The target is an SH2 domain-containing protein from eels (Anguilliformes), possibly just one domain of it.

Target sequence: MFHSIYYGKISREETERLLEKYGMEGSFLARDSESVPGAFCLCVRRASFVHTYRIYWCAEGWSIKTSPEVKMQSFETLDKLIDCCRRGASDKMAALLHPLDRRALPQAGPNKELSYMEM

Starting minibinder: QSAAEREIEEFVDNVANTEFDDPFDDSFVRWLRRRLRKIVREVFGSSDELVEELLREVKRRRRRRRQ

Backbone model:
């Protein structure tokens, strides 16, 4: 899952453009964090805004920050983290309904296939 | 409270809680002001005062998270 929704180093503005043009409410994608090296941003479209959640590598694995009141849970892989977020949608997080598959978009761009498993 | 007002509140909360690690610099503020201005205009008409108040509220909530 994560590989298909990971768009690499794209800006907040480009994220909003992609989700607005090709998505619907509940569409989501992931990108690199600009401010925290090694972190990702999970971006979810609501009706008027894109909500952003930061994903970090911690000592215990991958964790996602949704709210200071929620204890962060750790996962061995990004795929397991995403699956958990989709199953356990909380009142503290926008629902992840529709993966915005990078390969299904009409624009191919100059990107090559991203394979974080090979890094 | 209308649906649009609730959505703005949820966005302010999201930015305050999850964009917390981003510096509150000129680039971030310009992006945030642009987003807030767009929805405030669509829902309430032009209101620069409300946009600036929402920006200040985001900043206040982010400061509380640092404690």
């Amino acid at each position: 899952m994560f590989h298909s929704i990971y768009y690499g180093k794209i800006s907040r503005e480009e994220t909003e453009r992609l989700l607005e043009k090709y998505g619907m409410e509940g569409s989501f994608l992931a990108r690199d964090s600009e401010s925290v090296p090694g972190a990702f941003c999970l971006c979810v479209r609501r009706a008027s805004f894109v909500h952003t959640y930061r994903i970090y590598w911690c000592a215990e694995g991958w964790s996602i920050k949704t709210s200071p009141e929620v204890k962060m849970q750790s996962f061995e892989t990004l795929d397991k983290l995403i699956d958990c977020c989709r199953r356990g949608a909380s009142d503290k997080m926008a629902a992840l309904l529709h993966p915005l598959d990078r390969r299904a978009l009409p624009q191919a761009g100059p990107n090559k296939e991203l394979s974080y498993m090979e890094m | 409270q209308s649906a649009a007002e609730r959505e703005i509140e949820e966005f302010v909360d999201n930015v305050a809680n999850t964009e917390f690690d981003d510096p509150f610099d000129d680039s971030f503020v310009r992006w945030l002001r642009r987003r807030l201005r767009k929805i405030v205009r669509e829902v309430f008409g032009s209101s620069d005062e409300l946009v600036e108040e929402l920006l200040r509220e985001v900043k206040r909530r982010r400061r509380r998270r640092r404690q």

All structures and effects on binding described here are computed predictions, not measurements.

## Variant 1: E7H and T18S

With E7H and T18S, the binder scores far below the starting design and has no reliable pose. In its first helix, Glu7 originally hydrogen-bonds to the backbone of target Ala47 and Ser48, while Thr18 bonds to that of target Thr52. Histidine may be a poor substitute for the carboxylate, but the two changes cannot be separated here.

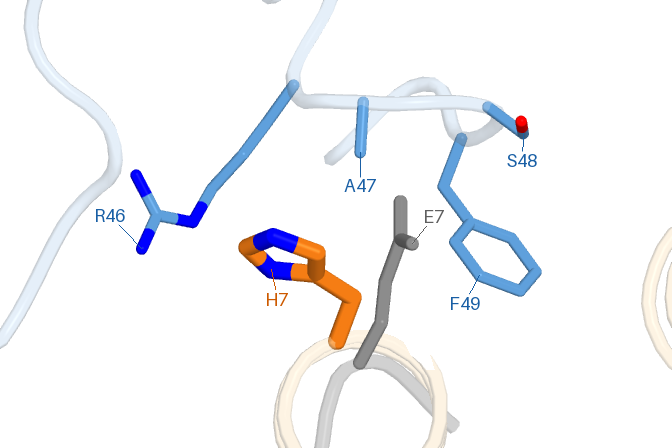
E7H beside target Arg46, Ala47, Ser48 and Phe49, with the old side chain gray, the new one orange and target residues blue. Dashes in these pictures mark polar contacts in a single prediction; the text goes by what most predictions agree on, which may be fewer bonds.

## Variant 2: N17F and E19P

N17F with E19P lowers predicted affinity. Binder Phe17 spreads across target Lys65 through Pro68, where asparagine touched only Pro68. Binder Pro19, however, gives up glutamate's salt bridge to target Arg12 and hydrogen bond to Thr52. Those losses, or proline's strain on the helix, may outweigh the added packing.

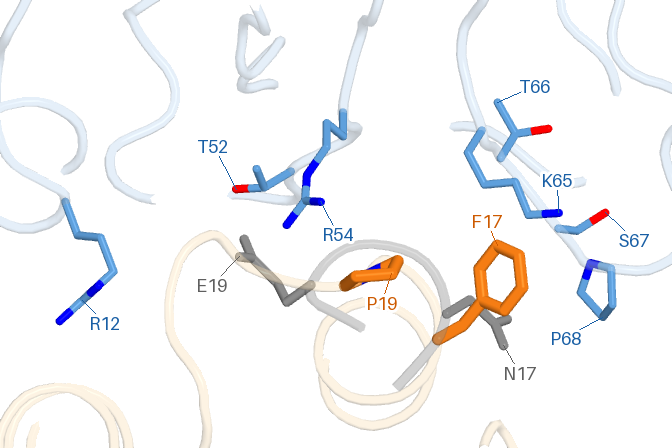
N17F and E19P with target Arg12, Thr52, Arg54 and Lys65 through Pro68.

## Variant 3: F11Y and N14P

The variant carrying F11Y and N14P is a much poorer predicted binder, with no dependable placement. Binder Phe11 normally rests on target Phe49, and Asn14 lies against target His51 while hydrogen-bonding to the Thr52 backbone. Tyrosine keeps the ring, so the likelier cause is proline, which removes a polar side chain and disrupts helical hydrogen bonding.

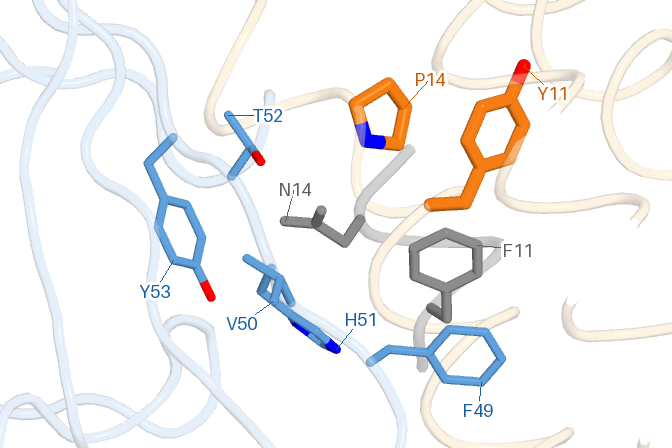
F11Y and N14P, overlaid on the earlier pose, with target Phe49 through Tyr53.

## Variant 4: N14Y and D21T

Predicted affinity falls sharply with N14Y and D21T, and the pose becomes uncertain. Tyrosine may be too bulky where binder Asn14 meets the backbone of the target strand. Threonine also replaces Asp21, a binder loop residue that touches target Val36 and hydrogen-bonds to Tyr56. Either change could be responsible.

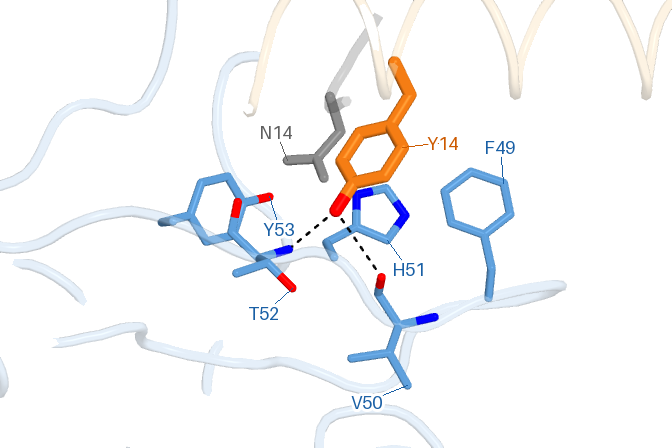
N14Y beside target Phe49 through Tyr53.

## Variant 5: I8F and E19S

Combining I8F and E19S gives a poorer predicted binder. Binder Ile8 sits against target Phe49, but the larger phenylalanine only grazes it. Binder Ser19 keeps none of glutamate's contacts with target Arg12 and Thr52, probably because it is short and uncharged. Both positions lose contact.

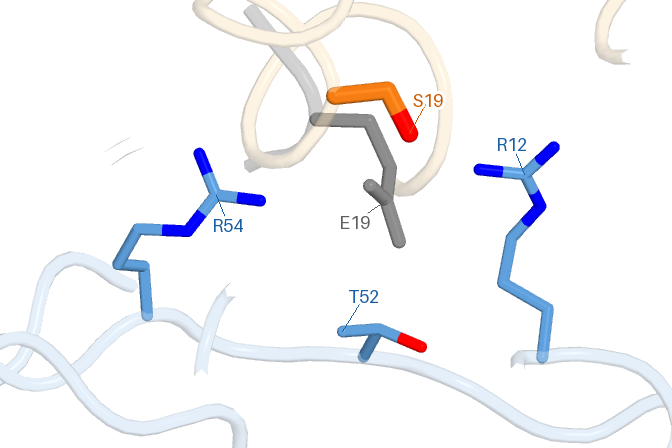
E19S with target Arg12, Thr52 and Arg54.

## Variant 6: N17Y and R35I

The pair N17Y and R35I scores below the starting design. Binder Tyr17 covers target Lys65 through Pro68 and hydrogen-bonds to the Ser67 backbone. In the binder's second helix, Ile35 still touches target Glu16 but cannot make arginine's salt bridge to it, or its bond to the Ser48 backbone. That loss plausibly dominates, even though binder Arg34 picks up a salt bridge to Glu16.

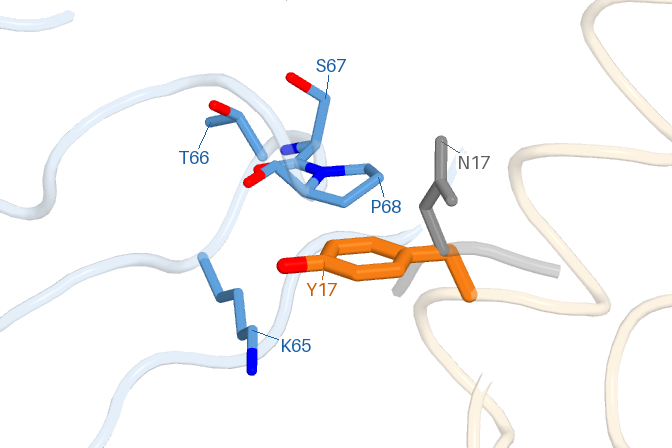
N17Y against target Lys65, Thr66, Ser67 and Pro68.

## Variant 7: A3E and F28E

A3E and F28E together leave predicted affinity far lower, with no trustworthy pose. Binder Ala3 has no lasting target contact, whereas Phe28 lies against target Arg12. Glutamate might seem a natural partner for arginine, but the result suggests that the ring's flat surface matters more, either for this contact or for the binder's fold.

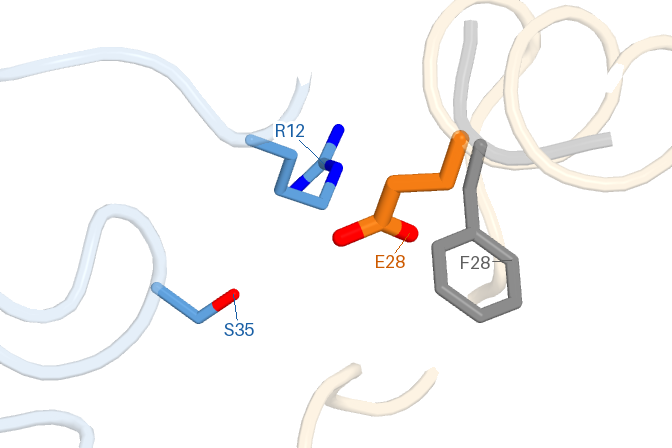
F28E near target Arg12 and Ser35.

## Variant 8: T18S and I39Y

With T18S and I39Y, the variant scores above the starting design. Binder Tyr39 lies against both Ser48 and Phe49 of the target, where isoleucine reached only Phe49, and binder Arg35 now contacts Phe49 too. Binder Ser18 loses threonine's contacts and just brushes target Arg54, while binder Glu19 releases target Thr52.

Fuller coverage of the Phe49 loop is the likely benefit, though neither change is tested alone. Since T18S is tolerated here, E7H becomes the main suspect in variant 1. Both new changes carry forward in the best design so far.

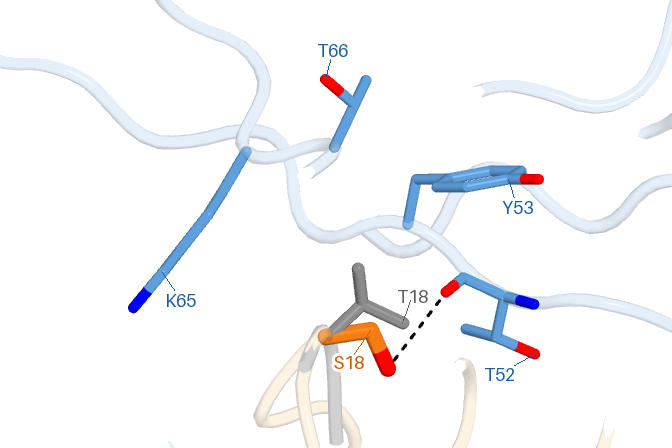
T18S with target Thr52, Tyr53, Lys65 and Thr66.

## Variant 9: F11L and D22T

Adding F11L and D22T produces a much poorer predicted binder that cannot be placed with confidence. Leucine removes the binder ring that meets target Phe49. Binder Asp22 only skims target Ser35 and Arg54 in the best design so far, but its charge may still suit that basic neighborhood better than neutral threonine.

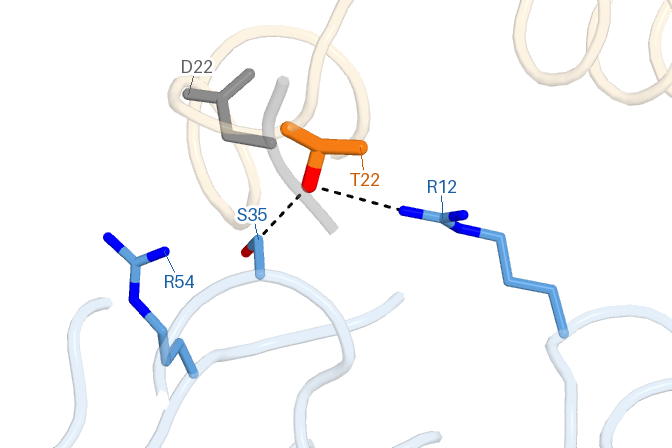
D22T near target Arg12, Ser35 and Arg54.

## Variant 10: F11L and S18D

F11L paired with S18D scores far below the best design so far, and no reliable pose emerges. The aromatic contact with target Phe49 is again removed. Binder Ser18 lies near target Arg54, but any attraction an aspartate might add fails to rescue the variant; its charge may fit poorly beside the target strand.

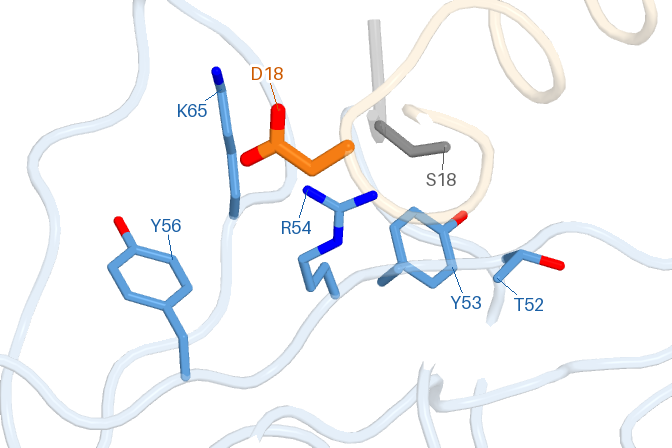
S18D, overlaid on the earlier pose, with target Thr52, Tyr53, Arg54, Tyr56 and Lys65.

## Variant 11: N14S and R35N

Predicted affinity is much lower with N14S and R35N, and the binding arrangement is unresolved. Both replacements are polar but shorter. Binder Ser14 may not reach the target Thr52 backbone, while Asn35 lacks the charge and length with which arginine links target Glu16, Ser48 and Phe49. Polarity alone seems insufficient for at least one of these roles.

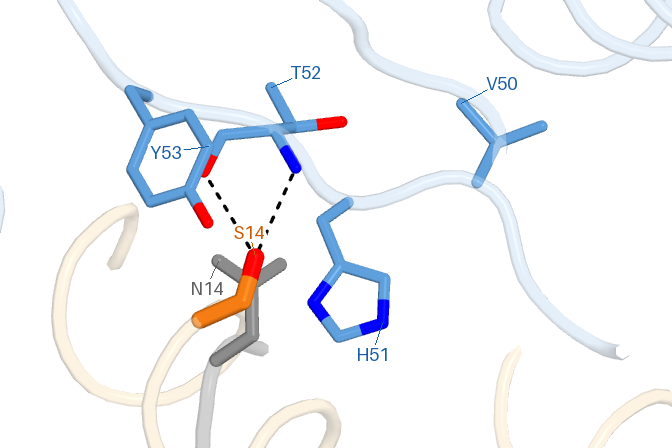
N14S beside target Val50, His51, Thr52 and Tyr53.

## Variant 12: E10W and F28W

The changes E10W and F28W make a far poorer predicted binder. Binder Trp10 trades a salt bridge with target Arg46 for packing against Arg46, His51, Met93 and Ala94, while Trp28 keeps the contact with target Arg12. Binder Glu7 switches from target Ser48 to Arg46. The larger rings may disturb the fit, but the contacts do not clearly explain so large a drop.

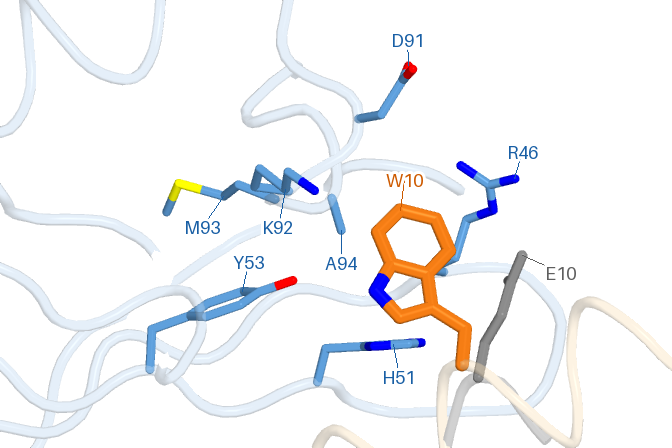
E10W among target Arg46, His51, Met93 and Ala94.

## Variant 13: F11P and E19D

F11P with E19D scores well below the best design so far and yields no credible pose. Binder Glu19 has no persistent target contact at this stage, so shortening it should cost little. Binder Pro11 is the stronger suspect, since it removes the ring facing target Phe49 and interrupts the first helix.

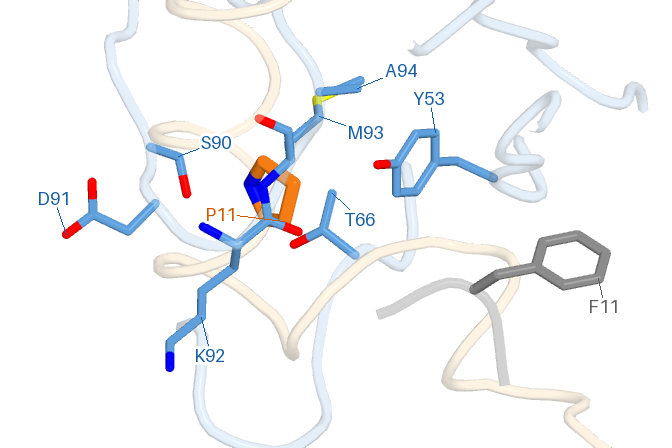
F11P, overlaid on the earlier pose, with target Tyr53, Thr66 and Ser90 through Ala94.

## Variant 14: E10K and E19D

Predicted affinity is about unchanged by E10K and E19D. Binder Lys10 replaces the salt bridge to target Arg46 with a nearby like charge, but binder Glu7 leaves target Ser48 to pair with Arg46, perhaps compensating. Binder Asp19 only brushes target Arg54, and its tolerance here points to proline in variant 13. Neither change is kept.

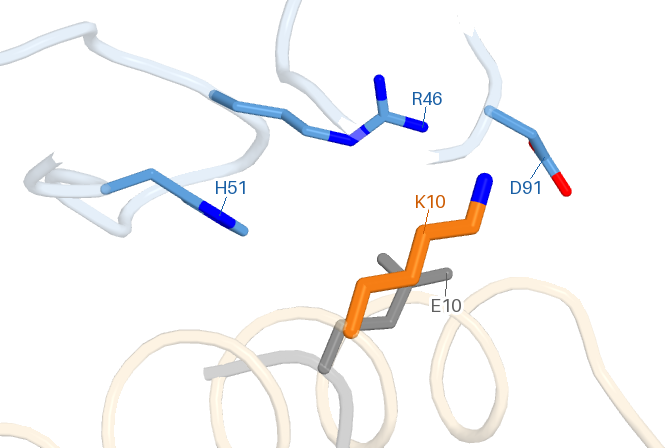
E10K near target Arg46, His51 and Asp91.

## Variant 15: F11L and D21M

Bringing in F11L and D21M lowers predicted affinity greatly and leaves the pose in doubt. Binder Asp21 loosely borders target Arg12, Ser33, Ser35 and Arg54, a polar, basic setting that probably suits methionine poorly. F11L has now fared badly with three different partners, suggesting that target Phe49 favors an aromatic neighbor, although leucine is never tested alone.

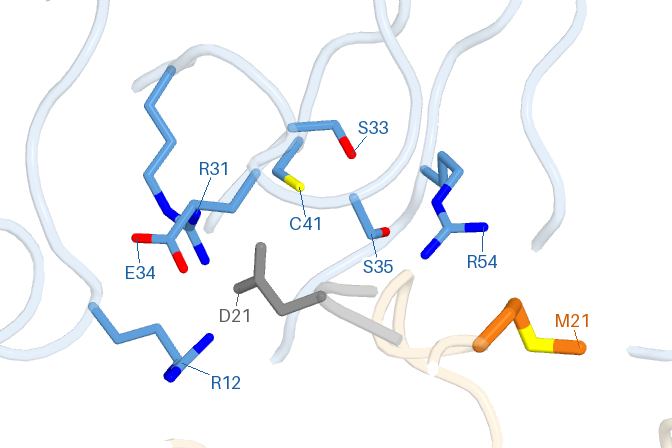
D21M, overlaid on the earlier pose, with target Arg12, Arg31, Ser33, Ser35 and Arg54.

## Variant 16: D22N and P23E

The variant with D22N and P23E scores about level with the best design so far. Binder Asn22 hydrogen-bonds to target Ser35. Binder Glu23, replacing a proline that hardly touched the target, forms salt bridges with Arg12 and Arg54 and hydrogen bonds with Ser33 and Ser35. These contacts bring no net gain, perhaps because the charge has merely moved along the loop. The changes are not retained.

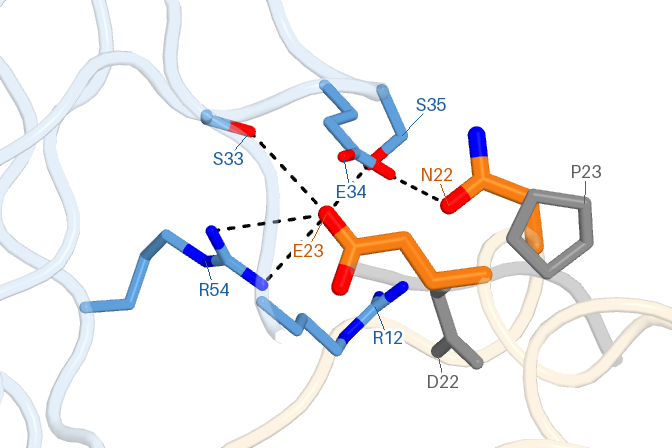
P23E and D22N with target Arg12, Ser33, Ser35 and Arg54.

## Variant 17: F11Y and F20S

F11Y together with F20S gives a better predicted binder. Binder Tyr11 preserves the aromatic contact with target Phe49. In the binder loop, Ser20 hydrogen-bonds to target Lys65, whereas phenylalanine only grazed Arg54. Binder Asn17, Glu19 and Asp22 gain polar contacts with target Thr66, Arg12 and Ser35 respectively, although binder Trp31 releases target Glu16.

The small serine may let the loop settle closer, but credit belongs to the pair. Tolerance of tyrosine also implicates N14P in variant 3. This becomes the best design so far, with both changes retained.

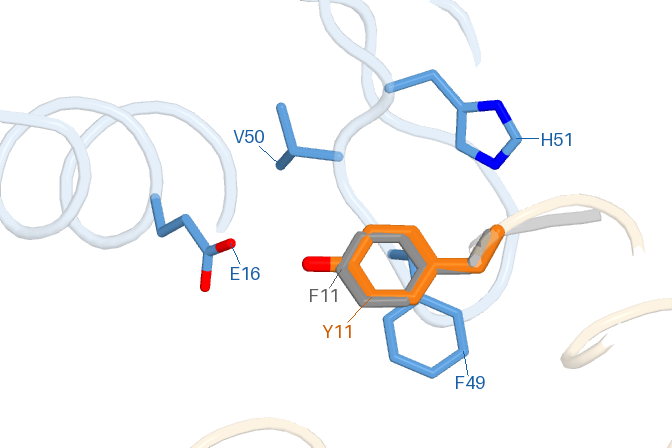
F11Y with target Glu16, Phe49, Val50 and His51.

## Variant 18: N17Y and D26E

N17Y and D26E leave predicted affinity essentially where it was. Binder Tyr17 exchanges asparagine's hydrogen bond to the target Thr66 backbone for packing along Lys65 through Pro68, apparently an even trade. Binder position 26 stays clear of the target with either acid. Neither change carries forward.

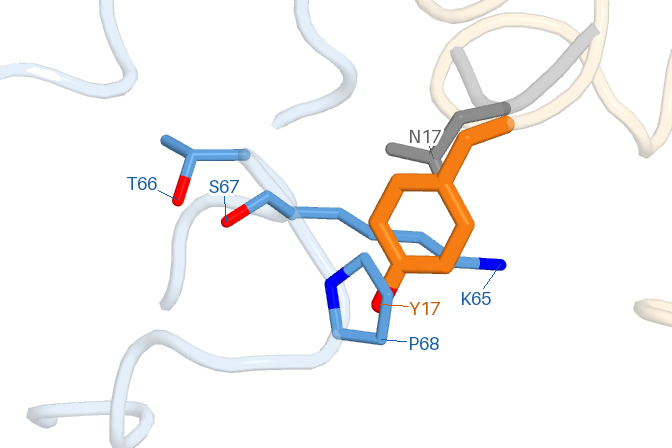
N17Y alongside target Lys65 through Pro68.

## Variant 19: S27E and W31R

With S27E and W31R, the variant scores below the best design so far. Binder position 27 makes no lasting contact before or after. Binder Arg31 gains a salt bridge to target Glu13 but abandons tryptophan's packing on Arg12, and binder Asn17 and Arg35 lose their hydrogen bonds to the target backbone. The new charge pair apparently does not repay those losses.

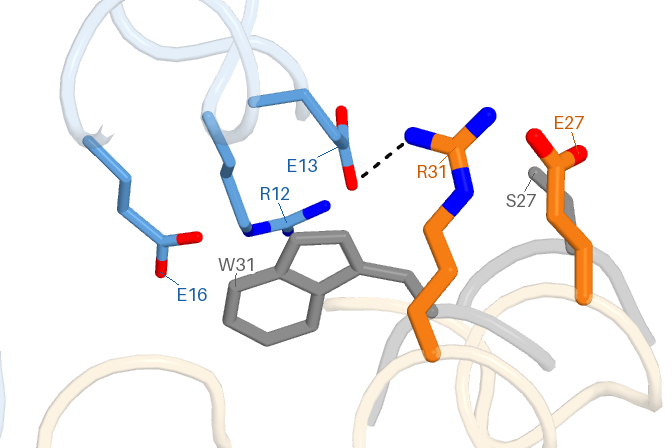
W31R and S27E with target Arg12, Glu13 and Glu16.

## What the predictions favor

The best design overall is variant 17, carrying F11Y, T18S, F20S and I39Y. It is a much better predicted binder than the start, and its interface is modelled with confidence.

Final sequence: QSAAEREIEEYVDNVANSESDDPFDDSFVRWLRRRLRKYVREVFGSSDELVEELLREVKRRRRRRRQ

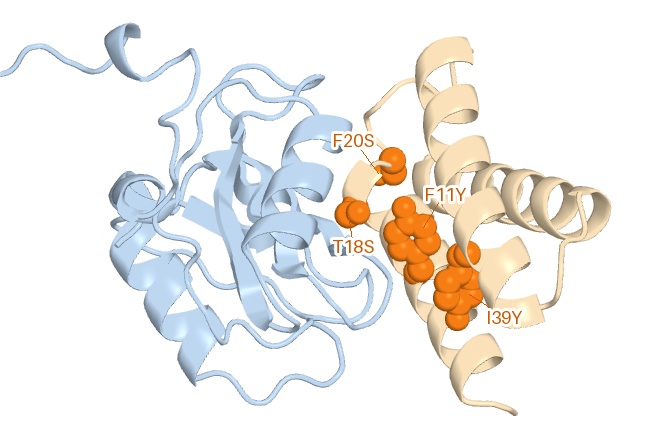
The final complex, with the target pale blue, the binder pale orange and side chains that differ from the start as orange spheres.

Because changes came in pairs, preferences at single positions are inferences. The predictions favor surrounding target Phe49 with binder Ile8, an aromatic ring at 11 and tyrosine at 39. Binder Glu7 hydrogen-bonds to the adjacent Ser48, and the long, positive Arg35 links that loop to target Glu16.

Along the target strand, they favor compact polar side chains: binder Asn14 and Ser18 both bond to the Thr52 backbone in the final model, with Ser20 reaching target Lys65. Target Arg12 and Arg54 suit acidic partners, supplied by binder Glu19, Asp21 and Asp22, while the rings of binder Phe28 and Trp31 lie against Arg12. Binder Arg34 pairs with target Glu13, and Glu10 with Arg46, though the latter pairing appears replaceable.

The predictions argue against proline in the first helix, replacing Glu7 or Asn14, shortening Arg35, and removing the rings at binder positions 11, 28 or 31. Extra bulk at 10 or 17 adds contacts without improving any variant that carries it, so contacts are worth adding only when the existing fit survives.